Engineer: The target is the CAI-1 autoinducer sensor kinase/phosphatase CqsS from Bacteroidota.

Target sequence: MTQVRKVLVAEDSSVIINLTKNVLMFENYHITAVKNGKQVLEKLAKEDFDLILMDINMPEMDGIECTTAIRALENPNKANIPIVAITGNYKNYTMDDFKKAGLNDYVQKPLDYDHLLATVKKHLS

Starting binder sequence: HLSPAERERRLIRKYLMQANAEIQELIGATNAVHAAPSPENRARRMRAFRVVFHRLRELSGDPDLALKIALAMHDPGDPDYEAIKADLQAQ

In silico complex, binder last:
């Protein structure tokens, strides 16, 4: 199946957002980027997405709080979207901590974009 | 399986990993401008862009590609965008 997949990227660094968008767009993904967890929830209210790349350490509403709110949504098509964490300091969290929050996987900062693409593809299969 | 376009994209991702330290400084400098757009912080960001550009040029051997990749890291809506672009083009 070769339909265009839609990825929502939540990251507060404009450098990381712009690099990630360029890398993902070359692989024929449709990319929407937001800078905080509140904007993630606003986009989900208006649009459908196939995967969320979620920076854990965002200002205002962090990625853990945002994931919890997404998993509590009444619409199962949105509540069950794969969420891949982007984290710079994951040693404060185990994979079990991420699973309890409702995250499906993670990618460590500084970003290895080959690994990022492989992880995205894994969860869009 | 690698088309010319796919090979180029893999090379770009390789260069990004090899320039990681320079990109991390650019991230920090960009965050500093967003927090306080002082002349000192704007100069730090300009220097960080130059460092990233020169590293990418060194890695790729291609000044045009290095410019394209470096500018892709910057927001076109930033008031300093044209100044940064002109500065990198002059390098």
């Amino acid at each position: 199946m070769t339909q265009v997949r839609k990825v929502l990227v939540a990251e507060d660094s404009s450098v990381i957002i712009n690099l990630t968008k360029n890398v993902l767009m070359f692989e024929n993904y449709h990319i929407t980027a937001v800078k905080n967890g509140k904007q993630v929830l606003e986009k989900l209210a208006k649009e459908d997405f196939d995967l969320i790349l979620m920076d854990i350490n965002m200002p205002e509403m962090d990625g853990i709080e945002c994931t919890t709110a997404i998993r509590a949504l009444e619409n199962p098509n949105k509540a069950n979207i794969p969420i891949v964490a982007i984290t710079g300091n994951y040693k404060n969290y185990t994979m079990d901590d991420f699973k309890k929050a409702g995250l499906n996987d993670y990618v460590q900062k500084p970003l290895d974009y080959d690994h990022l693409l492989a992880t995205v593809k894994k969860h869009l299969s | 399986h690698l088309s010319p376009a796919e090979r180029e994209r893999r090379l770009i991702r390789k260069y990004l990993m090899q320039a990681n330290a320079e990109i991390q400084e650019l991230i920090g400098a960009t965050n500093a401008v967003h927090a306080a757009p002082s002349p000192e912080n704007r100069a730090r960001r300009m220097r960080a862009f130059r460092v990233v550009f020169h590293r990418l040029r060194e890695l790729s051997g291609d000044p045009d590609l290095a410019l394209k990749i470096a500018l892709a890291m910057h927001d076109p809506g930033d008031p300093d965008y044209e100044a940064i672009k002109a500065d990198l083009q002059a390098q």

All structures and outcomes here come from computation, not from experiment.

In what direction, if any, would p.Leu26Trp, in the binder's first helix, move predicted binding?

Analyst: Sharply downward, by prediction. Leu26 only grazes the target's Val15, and the tryptophan variant has no reliably modelled binding position. The large indole ring may not fit there.

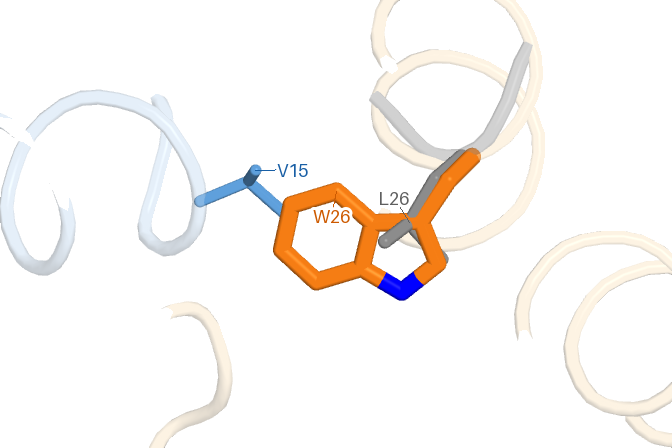
Binder p.Leu26Trp overlaid on the earlier design's pose near target Val15, with the old side chain gray, the new one orange and target residues blue. In every panel, a dashed line is a polar contact in that particular model; a bond that most other predictions lack is treated as absent in the text.

Engineer: Where does a variant with p.Arg9Glu in helix 1 and p.Asp75Thr in a loop land relative to the current lead, still the starting design?

Analyst: Far below it in predicted binding. Arg9 rests against target Phe26 and forms a salt bridge with Glu27, while Asp75 just brushes target Asn18. The variant's placement is uncertain. Glutamate could repel Glu27, but this step alone cannot separate the substitutions.

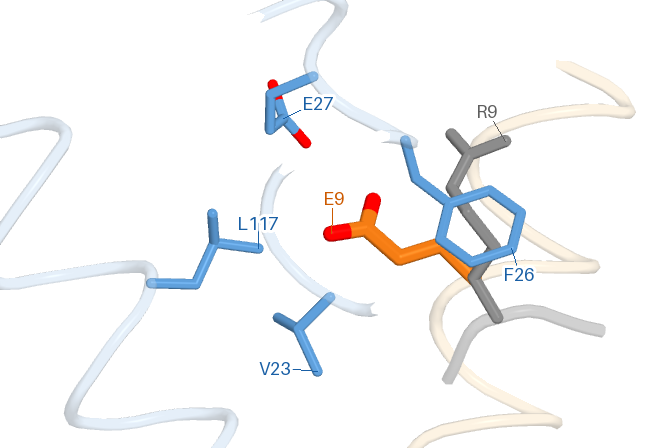
Binder p.Arg9Glu with target Val23, Phe26, Glu27 and Leu117.

Engineer: After p.Met17Val in helix 1 and p.Asp75Leu in the loop, is the binder predicted to attach better than before?

Analyst: No, it is predicted to attach much less well. Met17 lies against target Asp112, and Asp75 is at the fringe near target Asn18. The new contacts cannot be read reliably. Valine's branching is unfavorable in helices, and leucine replaces a charge with a greasy group, so either could contribute.

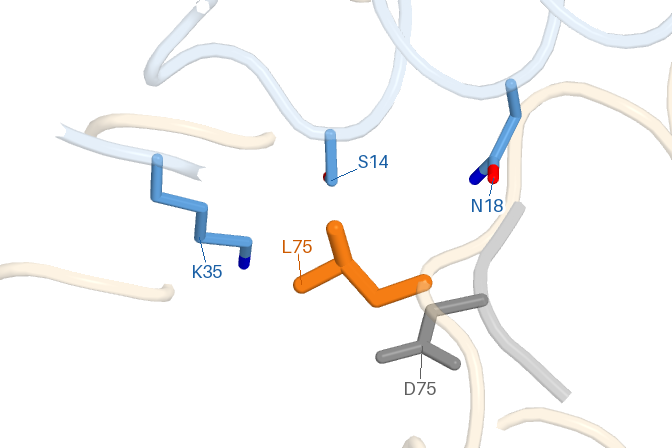
Binder p.Asp75Leu overlaid on the earlier design's pose, with target Ser14, Asn18 and Lys35.

Engineer: Is the variant with p.Leu16Tyr, in helix 1, expected to bind any differently from the current lead?

Analyst: Yes, weaker binding is predicted. Leu16 nestles against the target's Leu19 and Tyr113. No dependable arrangement emerges for tyrosine, whose rigid ring and hydroxyl may suit this hydrophobic patch poorly.

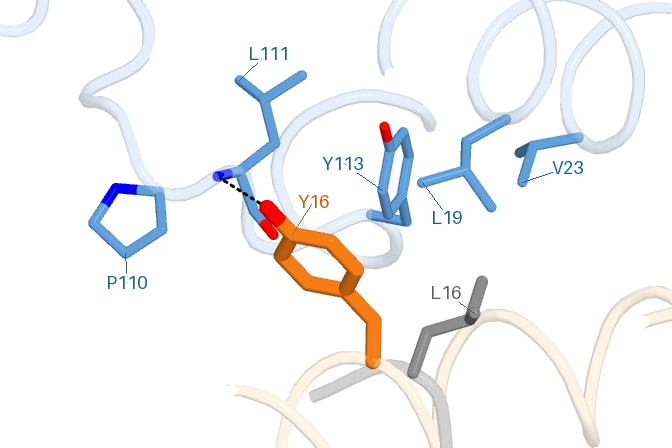
Binder p.Leu16Tyr with target Leu19, Val23 and Tyr113.

Engineer: What is your best estimate for p.Arg13Lys in helix 1 with p.Ala72Asn in helix 3: do they strengthen, weaken or preserve predicted binding?

Analyst: They weaken it greatly, by the computed estimate. Arg13 lies along target Tyr113 and Leu117 and pairs with the charge of Asp114. Ala72 scarcely reaches target Asn18, Leu19 and Asn22. Lysine keeps the charge but lacks arginine's broad guanidinium group, and asparagine adds polarity. With the variant's position unresolved, neither can be singled out.

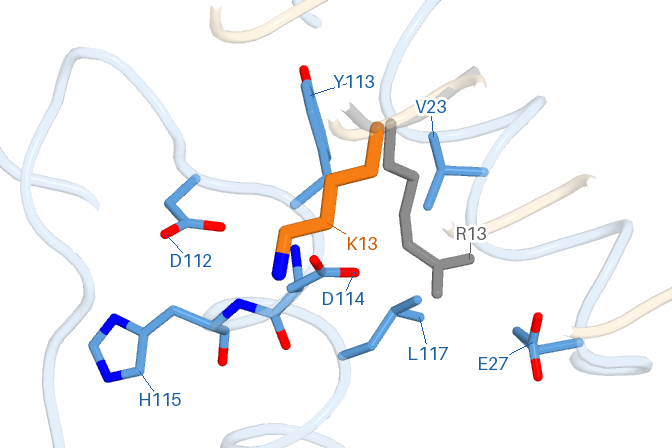
Binder p.Arg13Lys overlaid on the earlier design's pose, with target Glu27, Tyr113, Asp114 and Leu117.

Engineer: Which way, if any, would p.Leu16Gln move modelled binding?

Analyst: Steeply downward in the prediction, with no trustworthy bound arrangement. Glutamine puts a polar amide where leucine meets target Leu19 and Tyr113, and burying it without hydrogen-bond partners would probably be costly.

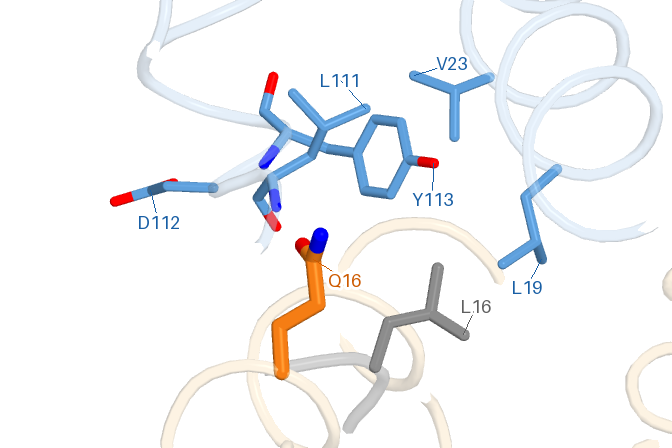
Binder p.Leu16Gln overlaid on the earlier design's pose, with target Leu19, Val23 and Tyr113.

Engineer: Where does p.Leu16Met land relative to the current lead?

Analyst: Far below it, as computed, and its contacts are uncertain. Methionine is hydrophobic but unbranched and flexible. Taken with tyrosine and glutamine, it suggests that target Leu19 and Tyr113 favor leucine's particular shape as well as its nonpolar character.

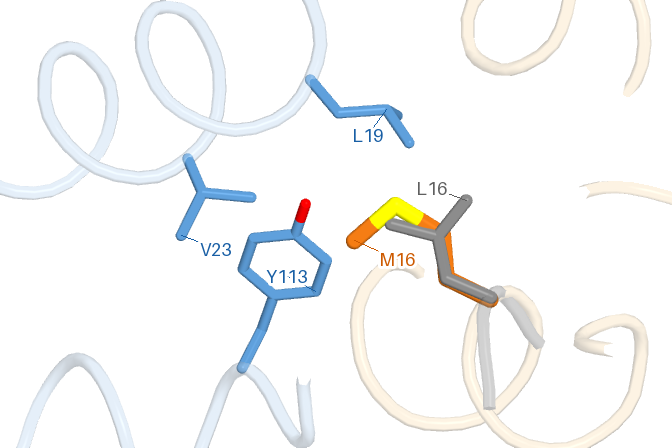
Binder p.Leu16Met with target Leu19, Val23 and Tyr113.

Engineer: Is the binder predicted to attach better after p.Asn20Phe, in helix 1?

Analyst: No, it is expected to attach less well. Asn20 sits against Pro110 in a target loop. Aromatic rings can stack on proline, but this variant finds no convincing placement, so perhaps the ring needs more room than the site offers.

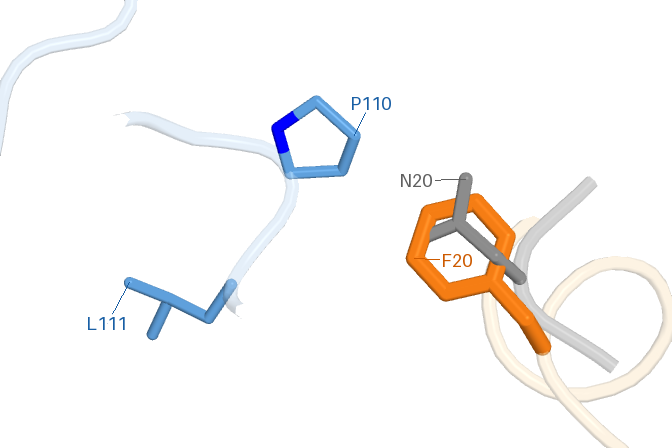
Binder p.Asn20Phe with target Pro110 and Leu111.

Engineer: Is weaker, comparable or better binding expected from p.Asp75Thr alone?

Analyst: Weaker binding is predicted. The variant cannot be placed with confidence, and Asp75's faint contact with target Asn18 does not explain the loss. The drop is larger when p.Arg9Glu accompanies it, which suggests that the charge reversal has its own cost.

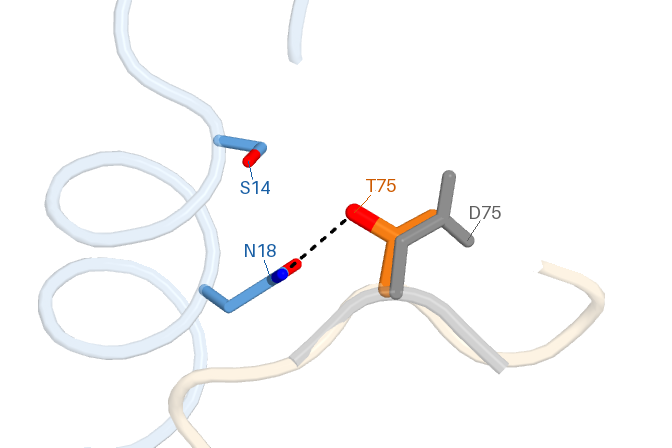
Binder p.Asp75Thr with target Ser14 and Asn18.

Engineer: By your best estimate, does p.Ala72Leu, in helix 3, strengthen, weaken or preserve predicted binding?

Analyst: It strengthens it greatly, by the computed estimate, and the variant becomes the current lead. Where alanine hardly meets the target, Leu72 packs against Asn22 and Phe26, and its backbone hydrogen-bonds to Asn22. The longer hydrophobic side chain seems to fill space left open beside this target helix.

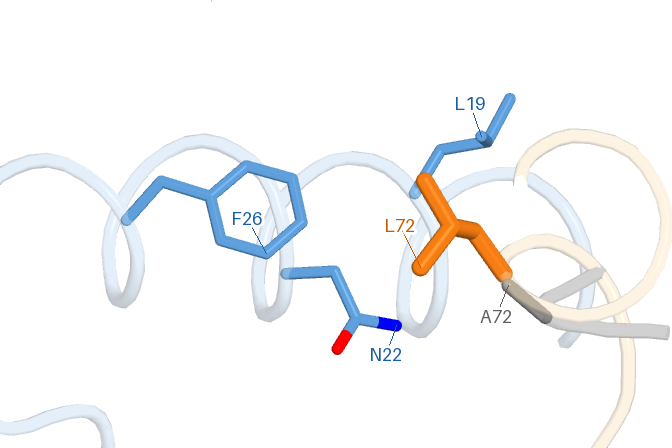
Binder p.Ala72Leu with target Leu19, Asn22 and Phe26.

Engineer: With Leu72 carried forward, in what direction, if any, would p.Gln24Gly in helix 1 move modelled binding?

Analyst: Predicted binding stays about where it is. Gln24 only skims target Pro110, and glycine makes no lasting contact, so there appears to be little to lose in this design. The current lead keeps Gln24.

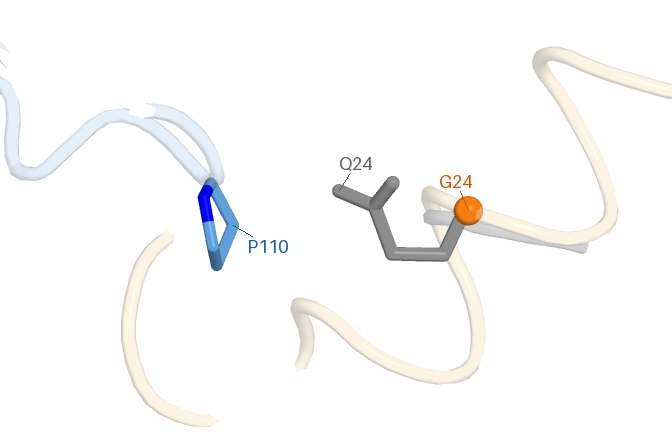
Binder p.Gln24Gly with target Pro110.

Engineer: Where does p.Ile23Lys, in helix 1, land relative to the current lead?

Analyst: Far below it in modelled binding. Ile23 lightly touches target Val15 and Leu19, and the lysine variant has no well-defined binding position. A charge is probably hard to accommodate beside those nonpolar residues.

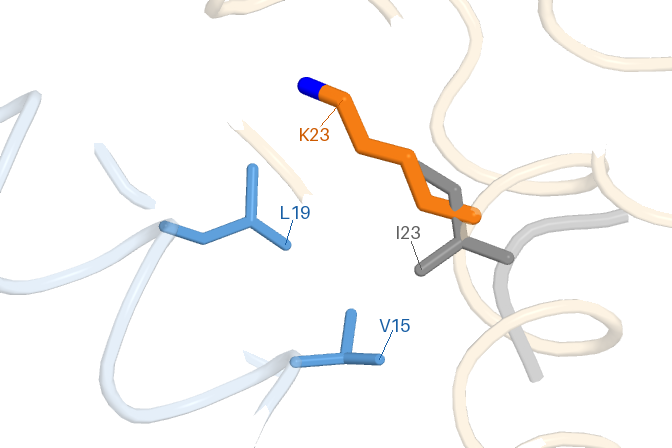
Binder p.Ile23Lys with target Val15 and Leu19.

Engineer: After p.Met17Asn and p.Asn31Phe, both in helix 1, is the binder expected to attach better?

Analyst: Yes, it is predicted to attach better, and both join the current lead. Asn17 keeps methionine's packing against target Asp112 and adds hydrogen bonds to Asp112, Asp114 and the backbone of Tyr113, polar groups that seem well matched to an amide. Asn31 has only a glancing contact with target Ser13, whereas Phe31 lays its broader side chain against Asp12 and Ser13.

Elsewhere, binder Ile12 now meets target Phe26, binder Ile23 settles against target Leu19, and binder Asn20 hydrogen-bonds to the backbone of target Leu111. The gain belongs to the pair, since neither substitution appears alone.

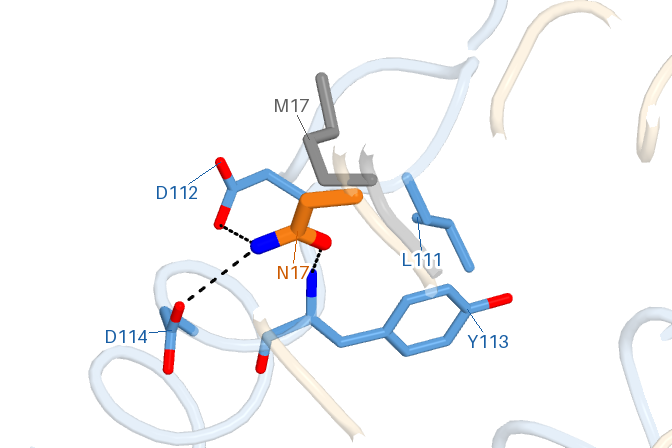
Binder p.Met17Asn with target Leu111, Asp112, Tyr113 and Asp114.

Engineer: Is the p.Ile23Asn variant expected to bind any differently from the current lead?

Analyst: Yes, weaker binding is predicted. Isoleucine's packing against target Leu19 dwindles to a light touch with asparagine, and binder Gln24 loses the packing it has in this lead against target Pro110. As with lysine, the likely lesson is that position 23 needs a hydrophobic side chain.

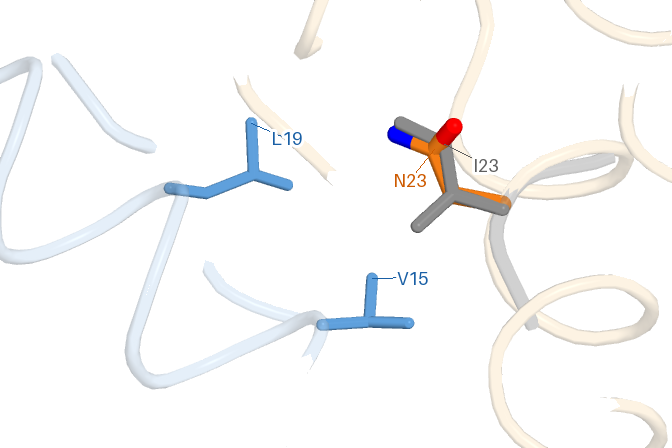
Binder p.Ile23Asn with target Val15 and Leu19.

Engineer: Do you estimate that p.Arg9Lys in helix 1 with p.Met73Tyr in helix 3 strengthens, weakens or preserves predicted binding?

Analyst: The pair weakens it greatly, by the computed estimate. Lys9 retains arginine's packing against target Phe26 and a hydrogen bond to that residue's backbone, but loses the salt bridge to Glu27. Tyr73 contacts target Val15 and Leu19, as methionine does. Binder Leu72 gains packing against Leu19 while binder Ile23 loses it. The missing salt bridge, crowding by tyrosine, or both could be responsible.

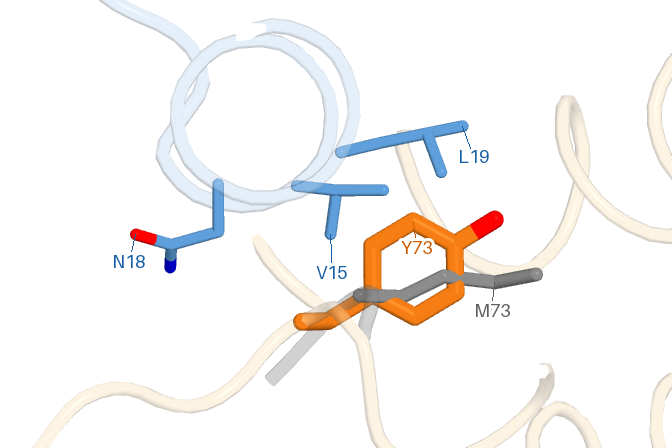
Binder p.Met73Tyr with target Val15, Asn18 and Leu19.

Engineer: In what direction, if any, would p.Met73Ala move modelled binding?

Analyst: Upward, by prediction, making this the current lead. Ala73 gives up methionine's contact with target Val15, keeps the one with Leu19, and forms a hydrogen bond from its own backbone to target Asn18. The smaller side chain may let helix 3 sit closer.

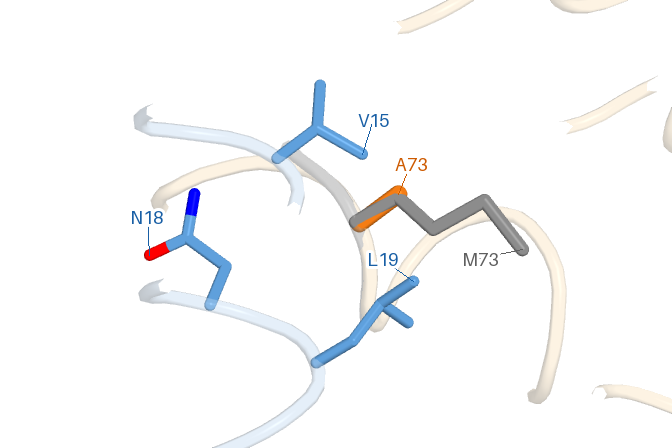
Binder p.Met73Ala with target Val15, Asn18 and Leu19.

Engineer: Which design ranks best overall?

Analyst: The one carrying p.Met17Asn, p.Asn31Phe, p.Ala72Leu and p.Met73Ala. Its predicted binding is far better than the starting design's, and its interface is modelled with confidence.

Its sequence: HLSPAERERRLIRKYLNQANAEIQELIGATFAVHAAPSPENRARRMRAFRVVFHRLRELSGDPDLALKIALLAHDPGDPDYEAIKADLQAQ

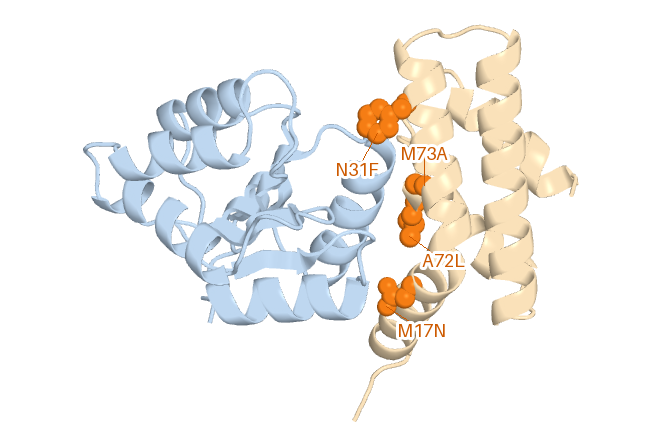
The whole final complex, with the target pale blue, the binder pale orange and side chains that differ from the start as orange spheres.

Engineer: What does this target want from a binder?

Analyst: The predictions favor a closely fitted hydrophobic center: leucine at binder position 16 against target Leu19 and Tyr113, and isoleucine at 23 against Leu19. Binder Leu26, Ile27 and Thr30 cover target Val15. On helix 3, they favor leucine at 72, reaching target Asn22 and Phe26, beside a small residue at 73.

Around that center, they favor keeping arginine at 9 and 13 for salt bridges with target Glu27 and Asp114, with asparagine at 17 bonding to the target's Asp112 to Asp114 stretch and phenylalanine at 31 against target Asp12 and Ser13. Those preferences rest on paired substitutions, so they are less certain. Binder Asn20, which bonds to the backbone of target Leu111, is worth keeping, as is binder Asp75, though for unclear reasons.

The predictions argue against large rings at 20 and 26, polar or charged residues at 23, a negative charge at 9, and replacing Leu16, even with something as similar as methionine.